Target: Acetolactate synthase 2 small subunit, from Alteromonadaceae: MNYQIDLLLADQPAVLERVLQTTRYRGFRINQLNMQPTASQLKVSMQVYGKQPINILTTQLHKLYDLASLECQAQQNSTLGRRSLAAQTLPKTA
Starting design, a nanobody numbered sequentially along its chain: QVQLVESGGGLVQPGGSLRLSCAASKFLIEYYETYWVRQAPGKGPEWLSHMSKYRGTTRYTDSVKGRFTISRDNAKNTLYLQMNSLKPDDTAVYYCVAESVINGGLKDWGQGTQVTVSS

Predicted complex (target, then binder):
């Protein structure tokens, strides 16, 4: 199972290392990772693979001292906003 | 494509109740800001209720506070809106909305479900 996990973290020393350690310890493989400083925070986007339920990882990530926010979605067929034509009867914000 | 599906709308008499459901197909809704929004004919969208990610703290606009209850079932990946004491002014298309705080506030909207309150 592949998941996309997005994190906002306090931009503190060793915060990325703690994310990586938690992910490895819970038996998930990181297939892709991107890190981007934003204002006073660090955005980490990672694609992970594992055979275990994703909440085993996300629950532990949520307990990290420096975590401000966590988002998670399944990496199956499509991503958000890729096909907009069939549902364009609603107001949308660009 | 569409990743949120609302259901449970219909015709109901004033004073009645309905429970709306919003099933998410890709989002793990526990980890996103979620909302109920309605749009009456000829009016702009009205943001009714919010449930915070993870902790599930709820907020409501004054027009529905005490009558509507937002809830979430993480195992079913489904958001709910319990609507009680319905009034004709509640007639609208109801949408659930998921917001990604991290990725620039992207919002994903469902197709909507019609609620009609009429004698």
Every structure and every binding verdict that follows is computed; none of it comes from an experiment.

Problem: The starting design is our first reference. Residue 32 lies in CDR1, the first binding loop of the nanobody. What does Y32F do, keeping the aromatic ring but dropping the hydroxyl?

Solution: Y32F is predicted to impair binding, so the reference stays as it is. In the reference, Tyr32 rests against the target's Glu71 and Cys72, and its side chain hydrogen-bonds to the backbone of Cys72. Phe32 has no reliable modelled placement, so its own contacts can't be read. Phe can't make that hydrogen bond, which is a likely reason for the loss.

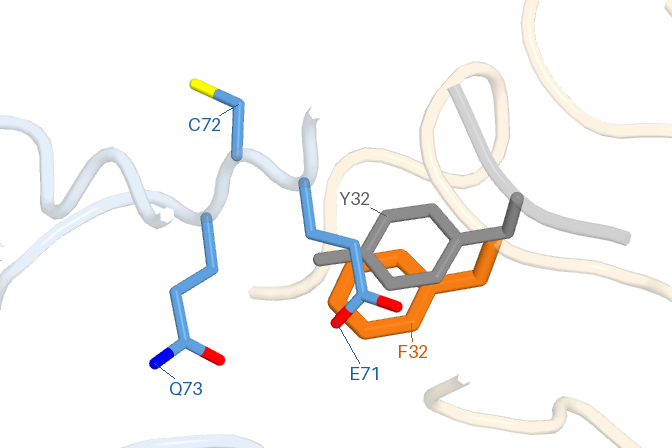
Y32F beside the target's Glu71, Cys72 and Gln73, with the old side chain in gray, the new one in orange and the target in blue. Dashes in these pictures mark polar contacts in a single prediction; the description keeps to bonds found in a majority of the models.

Problem: Now to CDR3, the third loop. Ser100 is small and polar. What happens with S100R, which puts a long, positively charged side chain in its place?

Solution: The calculation strongly disfavors S100R, and the reference is unchanged. Ser100 hydrogen-bonds to the target's Glu71. One might expect Arg to do well beside a negative charge, yet the model can't place Arg100 with any confidence. Perhaps its bulk is the trouble, in a spot that holds a small serine.

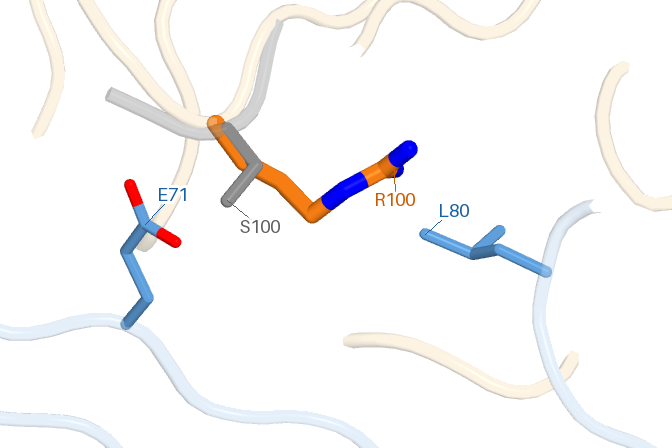
S100R laid onto the earlier design's pose, with the target's Glu71 and Leu80.

Problem: Back to residue 32 in CDR1. How does Y32K fare, trading the ring for a flexible, charged chain?

Solution: Y32K is predicted to impair binding by a wide margin, more than Y32F does against this same reference. The reference keeps Tyr32, with its contacts to the target's Glu71 and Cys72 and its hydrogen bond to the Cys72 backbone. Where Lys32 goes is unclear in the model. Lys lacks the aromatic ring that Phe at least retains, and that may be why it falls further.

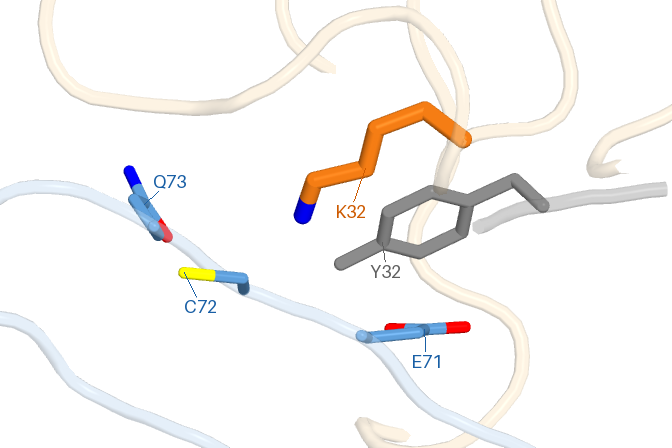
Y32K beside the target's Glu71, Cys72 and Gln73.

Problem: This round joins two edits, Y31W/D108I. Residue 31 is in CDR1, next to Tyr32, and residue 108 is near the end of CDR3. What do a larger aromatic at one and a greasy side chain for an acid at the other do together?

Solution: Together they are favored by the calculation, and Y31W/D108I becomes the new reference. Tyr31 hydrogen-bonds to the target's Thr58 and lies against Thr58, Leu70, Glu71 and Cys72. Trp31 gives up that hydrogen bond and the contacts with Glu71 and Cys72, but keeps Thr58 and Leu70 and adds His62, on the target's helix. Residue 108 has no steady target contact before or after. The pose also shifts, and the binder's Lys53 gains a hydrogen bond to the backbone of Leu70. Trp's larger ring may help by reaching His62, but the round can't divide the credit between the two edits.

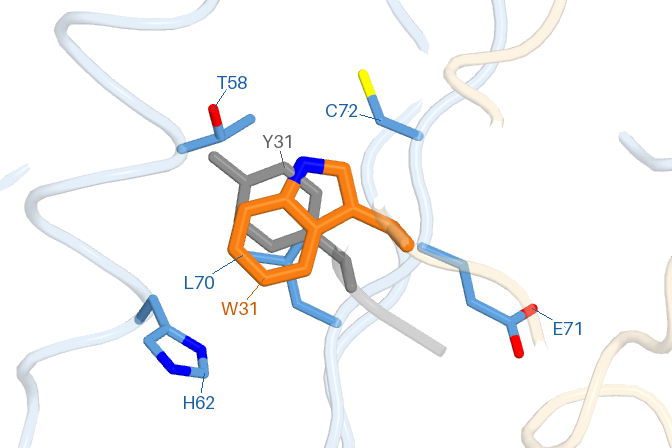
Y31W with the target's Thr58, His62, Leu70, Glu71 and Cys72.

Problem: With Trp31 and Ile108 now in the reference, residue 32 is worth another question. Does Y32S, small but still carrying a hydroxyl, serve?

Solution: No, Y32S is heavily disfavored by the calculation and is not carried forward. Tyr32 in this reference touches the target's Glu71 and hydrogen-bonds to the Cys72 backbone. Ser32 can't be placed reliably. Having a hydroxyl is evidently not enough in the model; serine is probably too short to stand in for tyrosine.

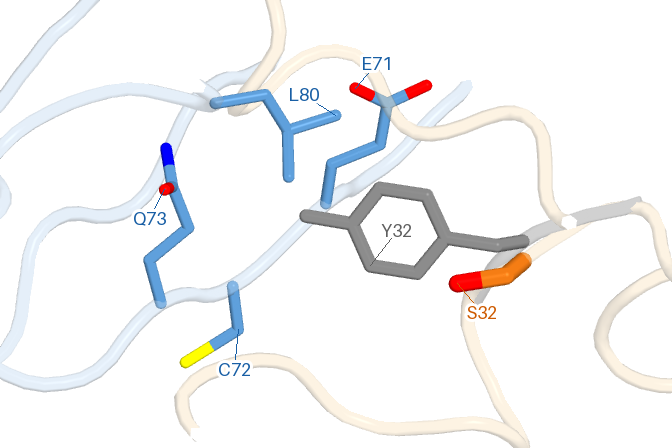
Y32S laid onto the earlier design's pose, with the target's Glu71, Cys72, Gln73 and Leu80.

Problem: If small fails at 32, what about large? Y32W keeps an aromatic side chain and makes it bigger.

Solution: Y32W is also predicted to impair binding severely, and the reference holds. What is at stake is the same contact with the target's Glu71 and the same hydrogen bond to the backbone of Cys72. The model offers no trustworthy position for Trp32. Aromatic character alone doesn't rescue the site, and Trp's extra size may be what fits poorly.

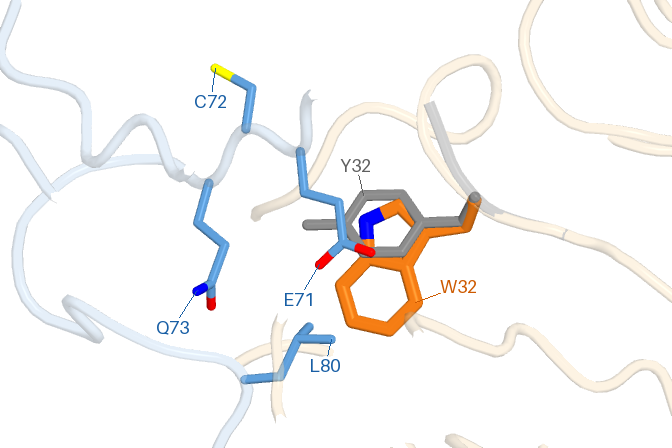
Y32W laid onto the earlier design's pose, with the target's Glu71, Cys72, Gln73 and Leu80.

Problem: Turn to CDR2, the second loop, and the pair K53A/R59K. The first edit removes a charged chain; the second swaps one positive residue for another. What is the result?

Solution: The pair is predicted to weaken binding greatly, so the reference keeps Lys53 and Arg59. Lys53 is busy: it hydrogen-bonds to the target's Ser69 and to the backbone of Leu70, and forms a salt bridge with Glu71. Arg59 has no steady target contact. Neither new residue is confidently placed. Ala has no charge to offer Glu71, which makes K53A the likelier culprit, though the round doesn't test it alone.

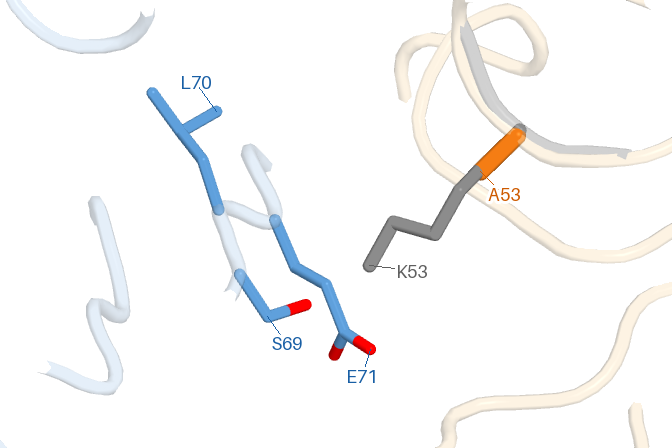
K53A laid onto the earlier design's pose, with the target's Ser69, Leu70 and Glu71.

Problem: Residue 32 again. Could Y32L work, with a medium-sized, greasy side chain?

Solution: Y32L is strongly disfavored by the calculation, and Tyr32 stays in the reference. Tyr32's contact with the target's Glu71 and its hydrogen bond to the Cys72 backbone are again what the edit puts at risk, and Leu32 has no dependable placement. Leucine has neither a ring nor a hydroxyl, so it plausibly replaces neither part of what Tyr does.

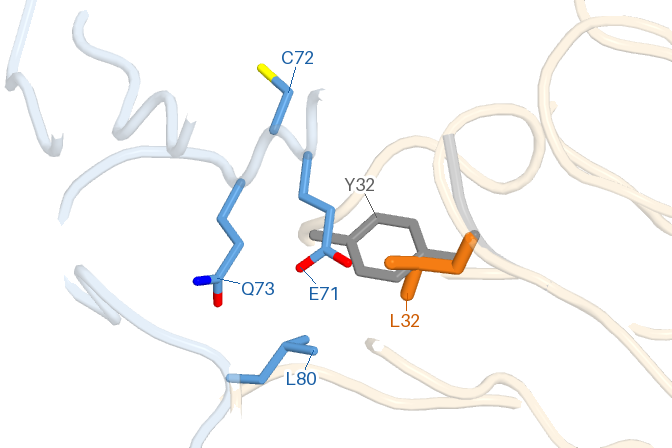
Y32L laid onto the earlier design's pose, with the target's Glu71, Cys72, Gln73 and Leu80.

Problem: Beside Lys53 in CDR2 sits Tyr54. What does Y54E do, replacing an aromatic with a negatively charged side chain?

Solution: Y54E is predicted to impair binding by a large margin; the reference is kept. Tyr54 lies against the target's His62, the helix residue that Trp31 also touches. The position of Glu54 is too uncertain to interpret. A likely reason for the loss is that Glu has no aromatic ring to set against the histidine.

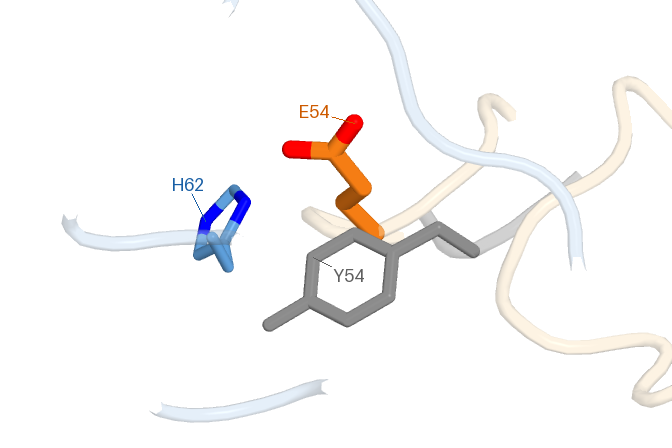
Y54E beside the target's His62.

Problem: Lys26 stands at the start of CDR1. What changes with K26L, which swaps a charged side chain for a greasy one?

Solution: Almost nothing: K26L is predicted to leave binding about where it was, and the reference remains. Residue 26 pairs with the target's Ala74 backbone to backbone, and that hydrogen bond is there with Lys and with Leu. Since it doesn't depend on the side chain, the flat result is reasonable.

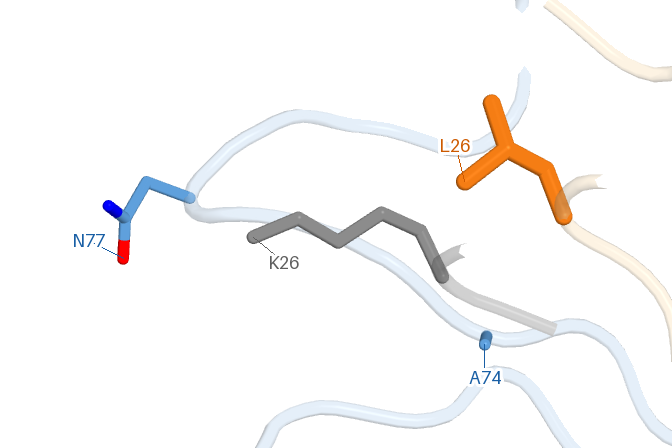
K26L near the target's Ala74 and Asn77.

Problem: Two CDR3 edits come together in S100A/N103K. One strips a hydroxyl, the other exchanges a neutral polar residue for a positive one. How does the pair do?

Solution: The calculation disfavors S100A/N103K by a wide margin, and the reference doesn't move. Ser100 hydrogen-bonds to the target's Glu71, while Asn103 does so with Asp6 and Lys43. Neither Ala100 nor Lys103 can be located with confidence. Ala's side chain can't form a hydrogen bond, so the link to Glu71 is probably lost, but the share of blame owed to N103K is unknown.

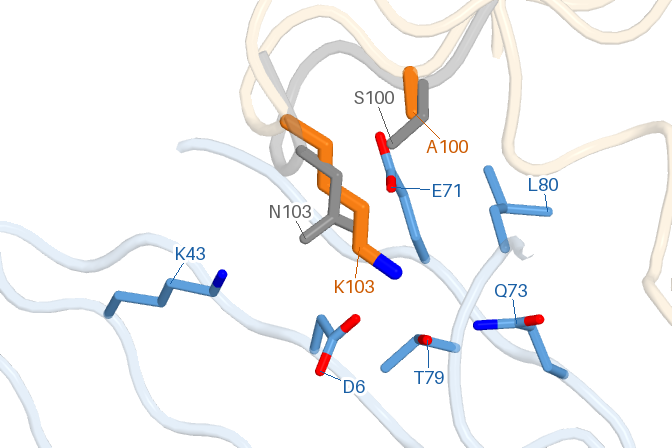
S100A/N103K laid onto the earlier design's pose, with target residues including Asp6, Lys43 and Glu71.

Problem: What of L28I/I108Y? The first edit, in CDR1, only moves a branch in a greasy side chain; the second, late in CDR3, brings in an aromatic.

Solution: This pair is predicted to impair binding greatly and is dropped. Leu28 touches the target's Ile54 and Cys72, and its backbone pairs with that of Cys72. Ile108 makes no steady target contact in this reference. Both replacements are poorly defined in the model. The altered shape at 28 may spoil a close fit, but I108Y could equally be at fault, and the contacts don't settle it.

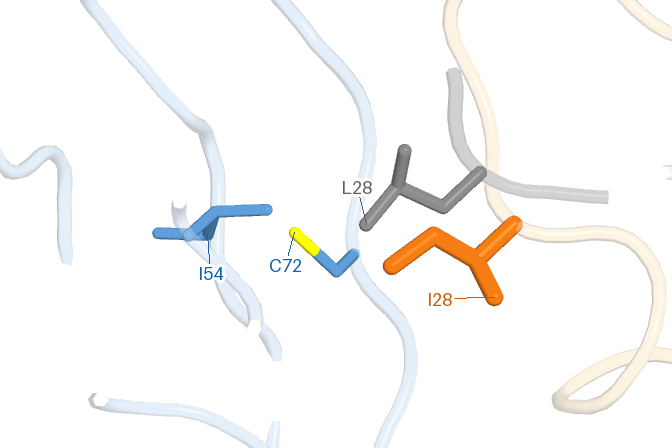
L28I with the target's Ile54 and Cys72.

Problem: The next pair spans two loops: Y54I/S100L, in CDR2 and CDR3. Can greasy side chains replace these two hydroxyl-bearing ones?

Solution: Y54I/S100L is strongly disfavored by the calculation, and the reference stands. It puts at risk Tyr54's contact with the target's His62 and Ser100's hydrogen bond to Glu71. No reliable placement emerges for Ile54 or Leu100. Both edits discard polarity, a plausible common weakness, though their separate effects remain hidden.

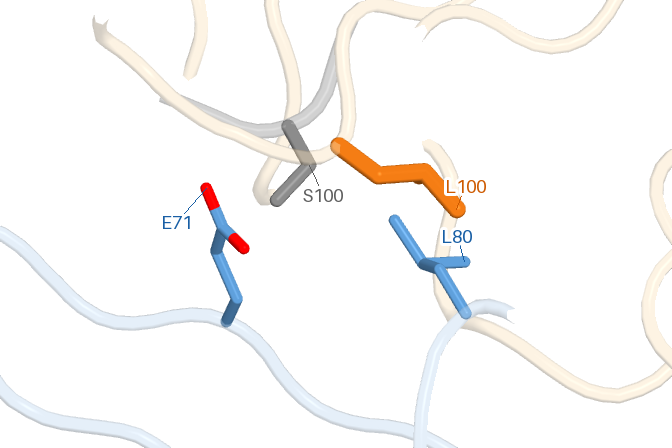
S100L laid onto the earlier design's pose, with the target's Glu71 and Leu80.

Problem: Phe27 is in CDR1, right after Lys26. What does F27L do, with a smaller side chain that is greasy but not aromatic?

Solution: F27L is predicted to improve binding, and it joins Trp31 and Ile108 in the reference. Oddly, the local contact shrinks: Phe27 lies against the target's Gln73, whereas Leu27 only grazes Cys72 and Gln73. The pose shifts, however, and the binder's Trp31 now also meets Glu71. The smaller side chain may allow that adjustment; the contacts at 27 itself don't explain the gain.

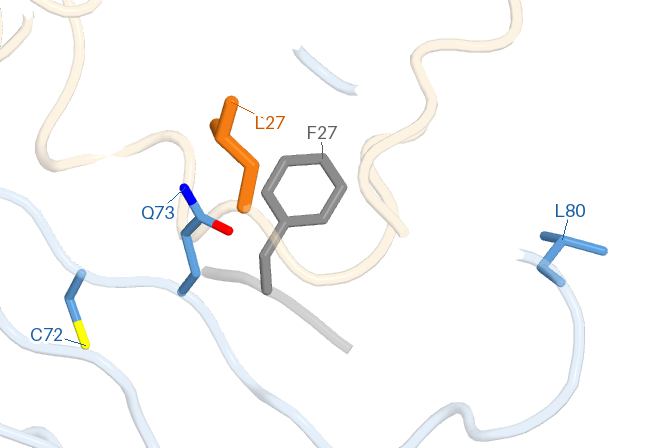
F27L with the target's Cys72, Gln73 and Leu80.

Problem: With Leu27 in place, consider Y32S/V101T, one edit in CDR1 and one in CDR3. Does the new background make serine at 32 tolerable?

Solution: It doesn't appear to: Y32S/V101T is predicted to impair binding severely, and the reference is unchanged. Tyr32 meets the target's Glu71 and Cys72 and hydrogen-bonds to the Cys72 backbone; Val101 uses its own backbone to hydrogen-bond to Glu71. Neither Ser32 nor Thr101 is confidently placed. Serine's short side chain, already costly alone in the earlier reference, may account for much of this, so V101T can't be judged.

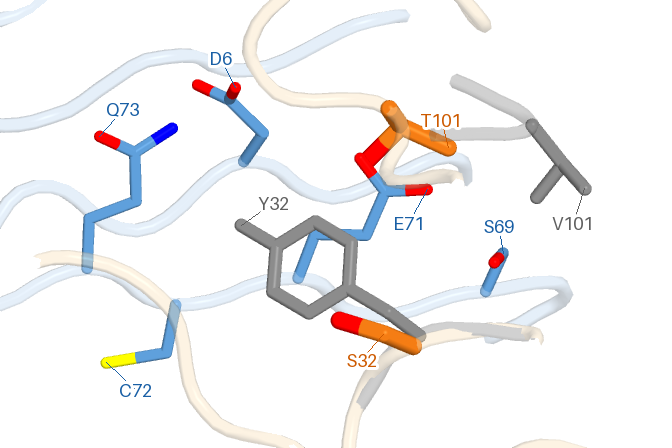
Y32S/V101T laid onto the earlier design's pose, with target residues including Asp6, Glu71 and Cys72.

Problem: S100T is about as gentle as an edit gets: the hydroxyl stays and one methyl group is added. Does CDR3 accept it?

Solution: S100T is nonetheless disfavored by the calculation, and by a lot. Ser100 stays in the reference, hydrogen-bonded to the target's Glu71. Thr100 could in principle do the same, but the model doesn't settle on where it sits. The added methyl may be more than this spot has room for.

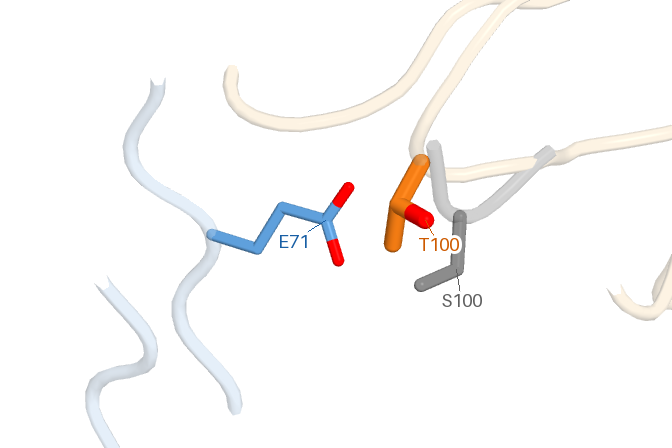
S100T laid onto the earlier design's pose, with the target's Glu71.

Problem: Residue 26 returns, this time with K26E, a reversal of charge at the start of CDR1. What does the swap do?

Solution: K26E is predicted to improve binding and enters the reference. The backbone pairing with the target's Ala74 is the same as with Lys26. What is new is that the Glu26 side chain lies against Ala74 and Gln76. That added side-chain contact, absent with Lys and with Leu, is a reasonable explanation for the gain.

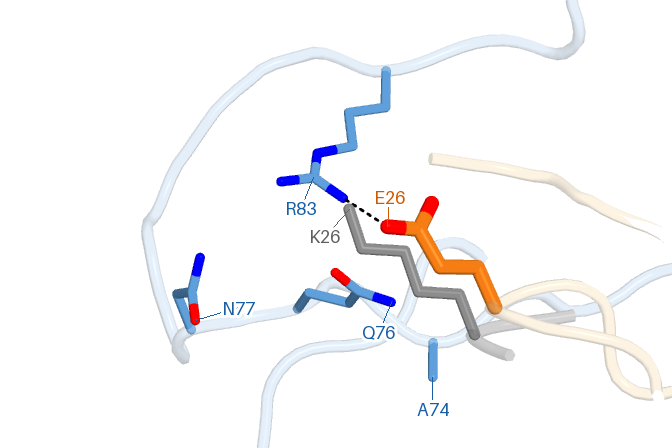
K26E with the target's Ala74, Gln76, Asn77 and Arg83.

Problem: What if two CDR1 residues go back to those of the starting design, with Glu26 and Ile108 kept? That is L27F/W31Y.

Solution: The double reversal is predicted to impair binding by a wide margin, so Leu27 and Trp31 stay. Here the model does place the new residues. Phe27 lies against the target's Gln73, and Tyr31 regains its hydrogen bond to Thr58 but loses His62. Tyr54 and Asn103 pick up contacts with Leu70 and Asp6, while Glu26 lets go of Ala74, Leu28 of Tyr3, and Lys53 of the Leu70 backbone. Tyr's smaller ring may explain the missing His62 contact, but this mixed tally doesn't account for so large a drop, nor say which edit matters more.

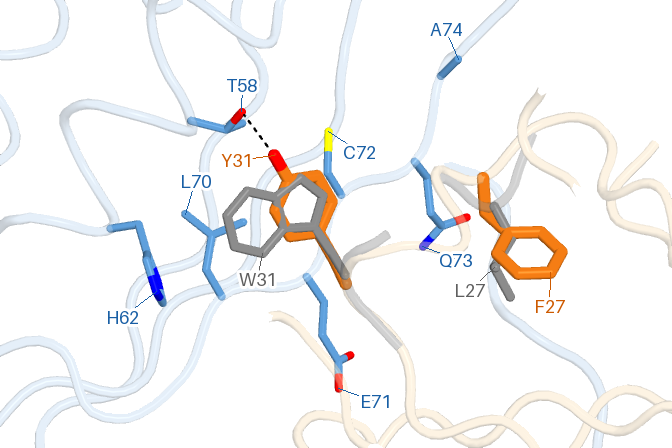
L27F/W31Y with target residues including Thr58, His62, Glu71 and Gln73.

Problem: One more pair in CDR3: V101L/I102T. The first edit enlarges a greasy side chain, the second makes its neighbor polar. What follows?

Solution: V101L/I102T is predicted to weaken binding greatly, and the reference keeps Val101 and Ile102. Both residues hydrogen-bond to the target's Glu71 through their backbones. Ile102 also nestles among Asp6, Leu7, Leu8, Lys43, Ser69, Leu70 and Glu71. The model is unsure of both replacements. Thr is less greasy than Ile and so probably suits the leucines less well, though V101L may contribute too.

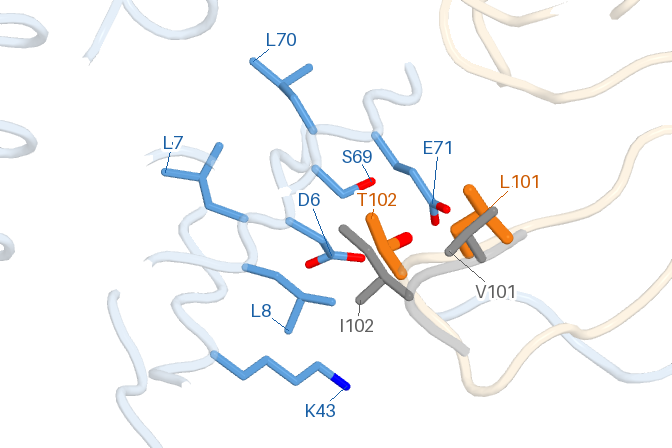
V101L/I102T laid onto the earlier design's pose, with target residues including Leu7, Leu8, Leu70 and Glu71.

The best design overall is the reference as it now stands, the starting nanobody with K26E/F27L/Y31W/D108I. The calculation favors it over the start by a large margin, with moderate confidence in its modelled interface.
Final design: QVQLVESGGGLVQPGGSLRLSCAASELLIEWYETYWVRQAPGKGPEWLSHMSKYRGTTRYTDSVKGRFTISRDNAKNTLYLQMNSLKPDDTAVYYCVAESVINGGLKIWGQGTQVTVSS

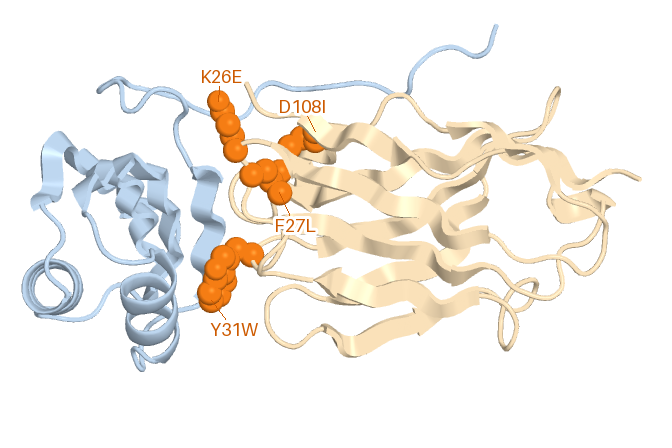
The whole final complex, with the target in pale blue, the binder in pale orange and the side chains that differ from the start as orange spheres.

So what does this target want from a binder, as far as the predictions go? Much of the modelled interface gathers around Glu71, on an exposed strand. They favor a positive residue there, Lys53, alongside a small hydroxyl at Ser100 and the backbones of Val101 and Ile102. At 100, Arg and Thr each fail alone, and Ala and Leu fail within pairs, so both size and polarity seem to count. The case for Lys53 rests on a single paired round.

Next door, at Cys72, the predictions favor Tyr at 32 over everything tried: Phe costs least, while Lys, Ser, Trp and Leu cost far more. A ring of the right size with a hydroxyl fits that pattern. Toward the helix, His62 appears to suit aromatics, Tyr54 and Trp31. Glu at 54 fails alone and Ile fails in a pair; Trp31 is only ever tested with another edit, so its own worth is likely but unproven.

Ile102 offers a greasy side chain to Leu7, Leu8 and Leu70, and replacing it with Thr, alongside V101L, is disfavored. Leu28 and Asn103 are likewise best left alone, on paired evidence only. At the edge of CDR1, Leu27 and Glu26 each earn their place singly, and 26 also tolerates Leu. In the final model Ile108 touches Leu85 and Gln88, but its separate value is unknown.

What to avoid, then, is bulk at 100, the loss of either ring or hydroxyl at 32, a charge in place of the ring at 54, and, more tentatively, the loss of positive charge at 53.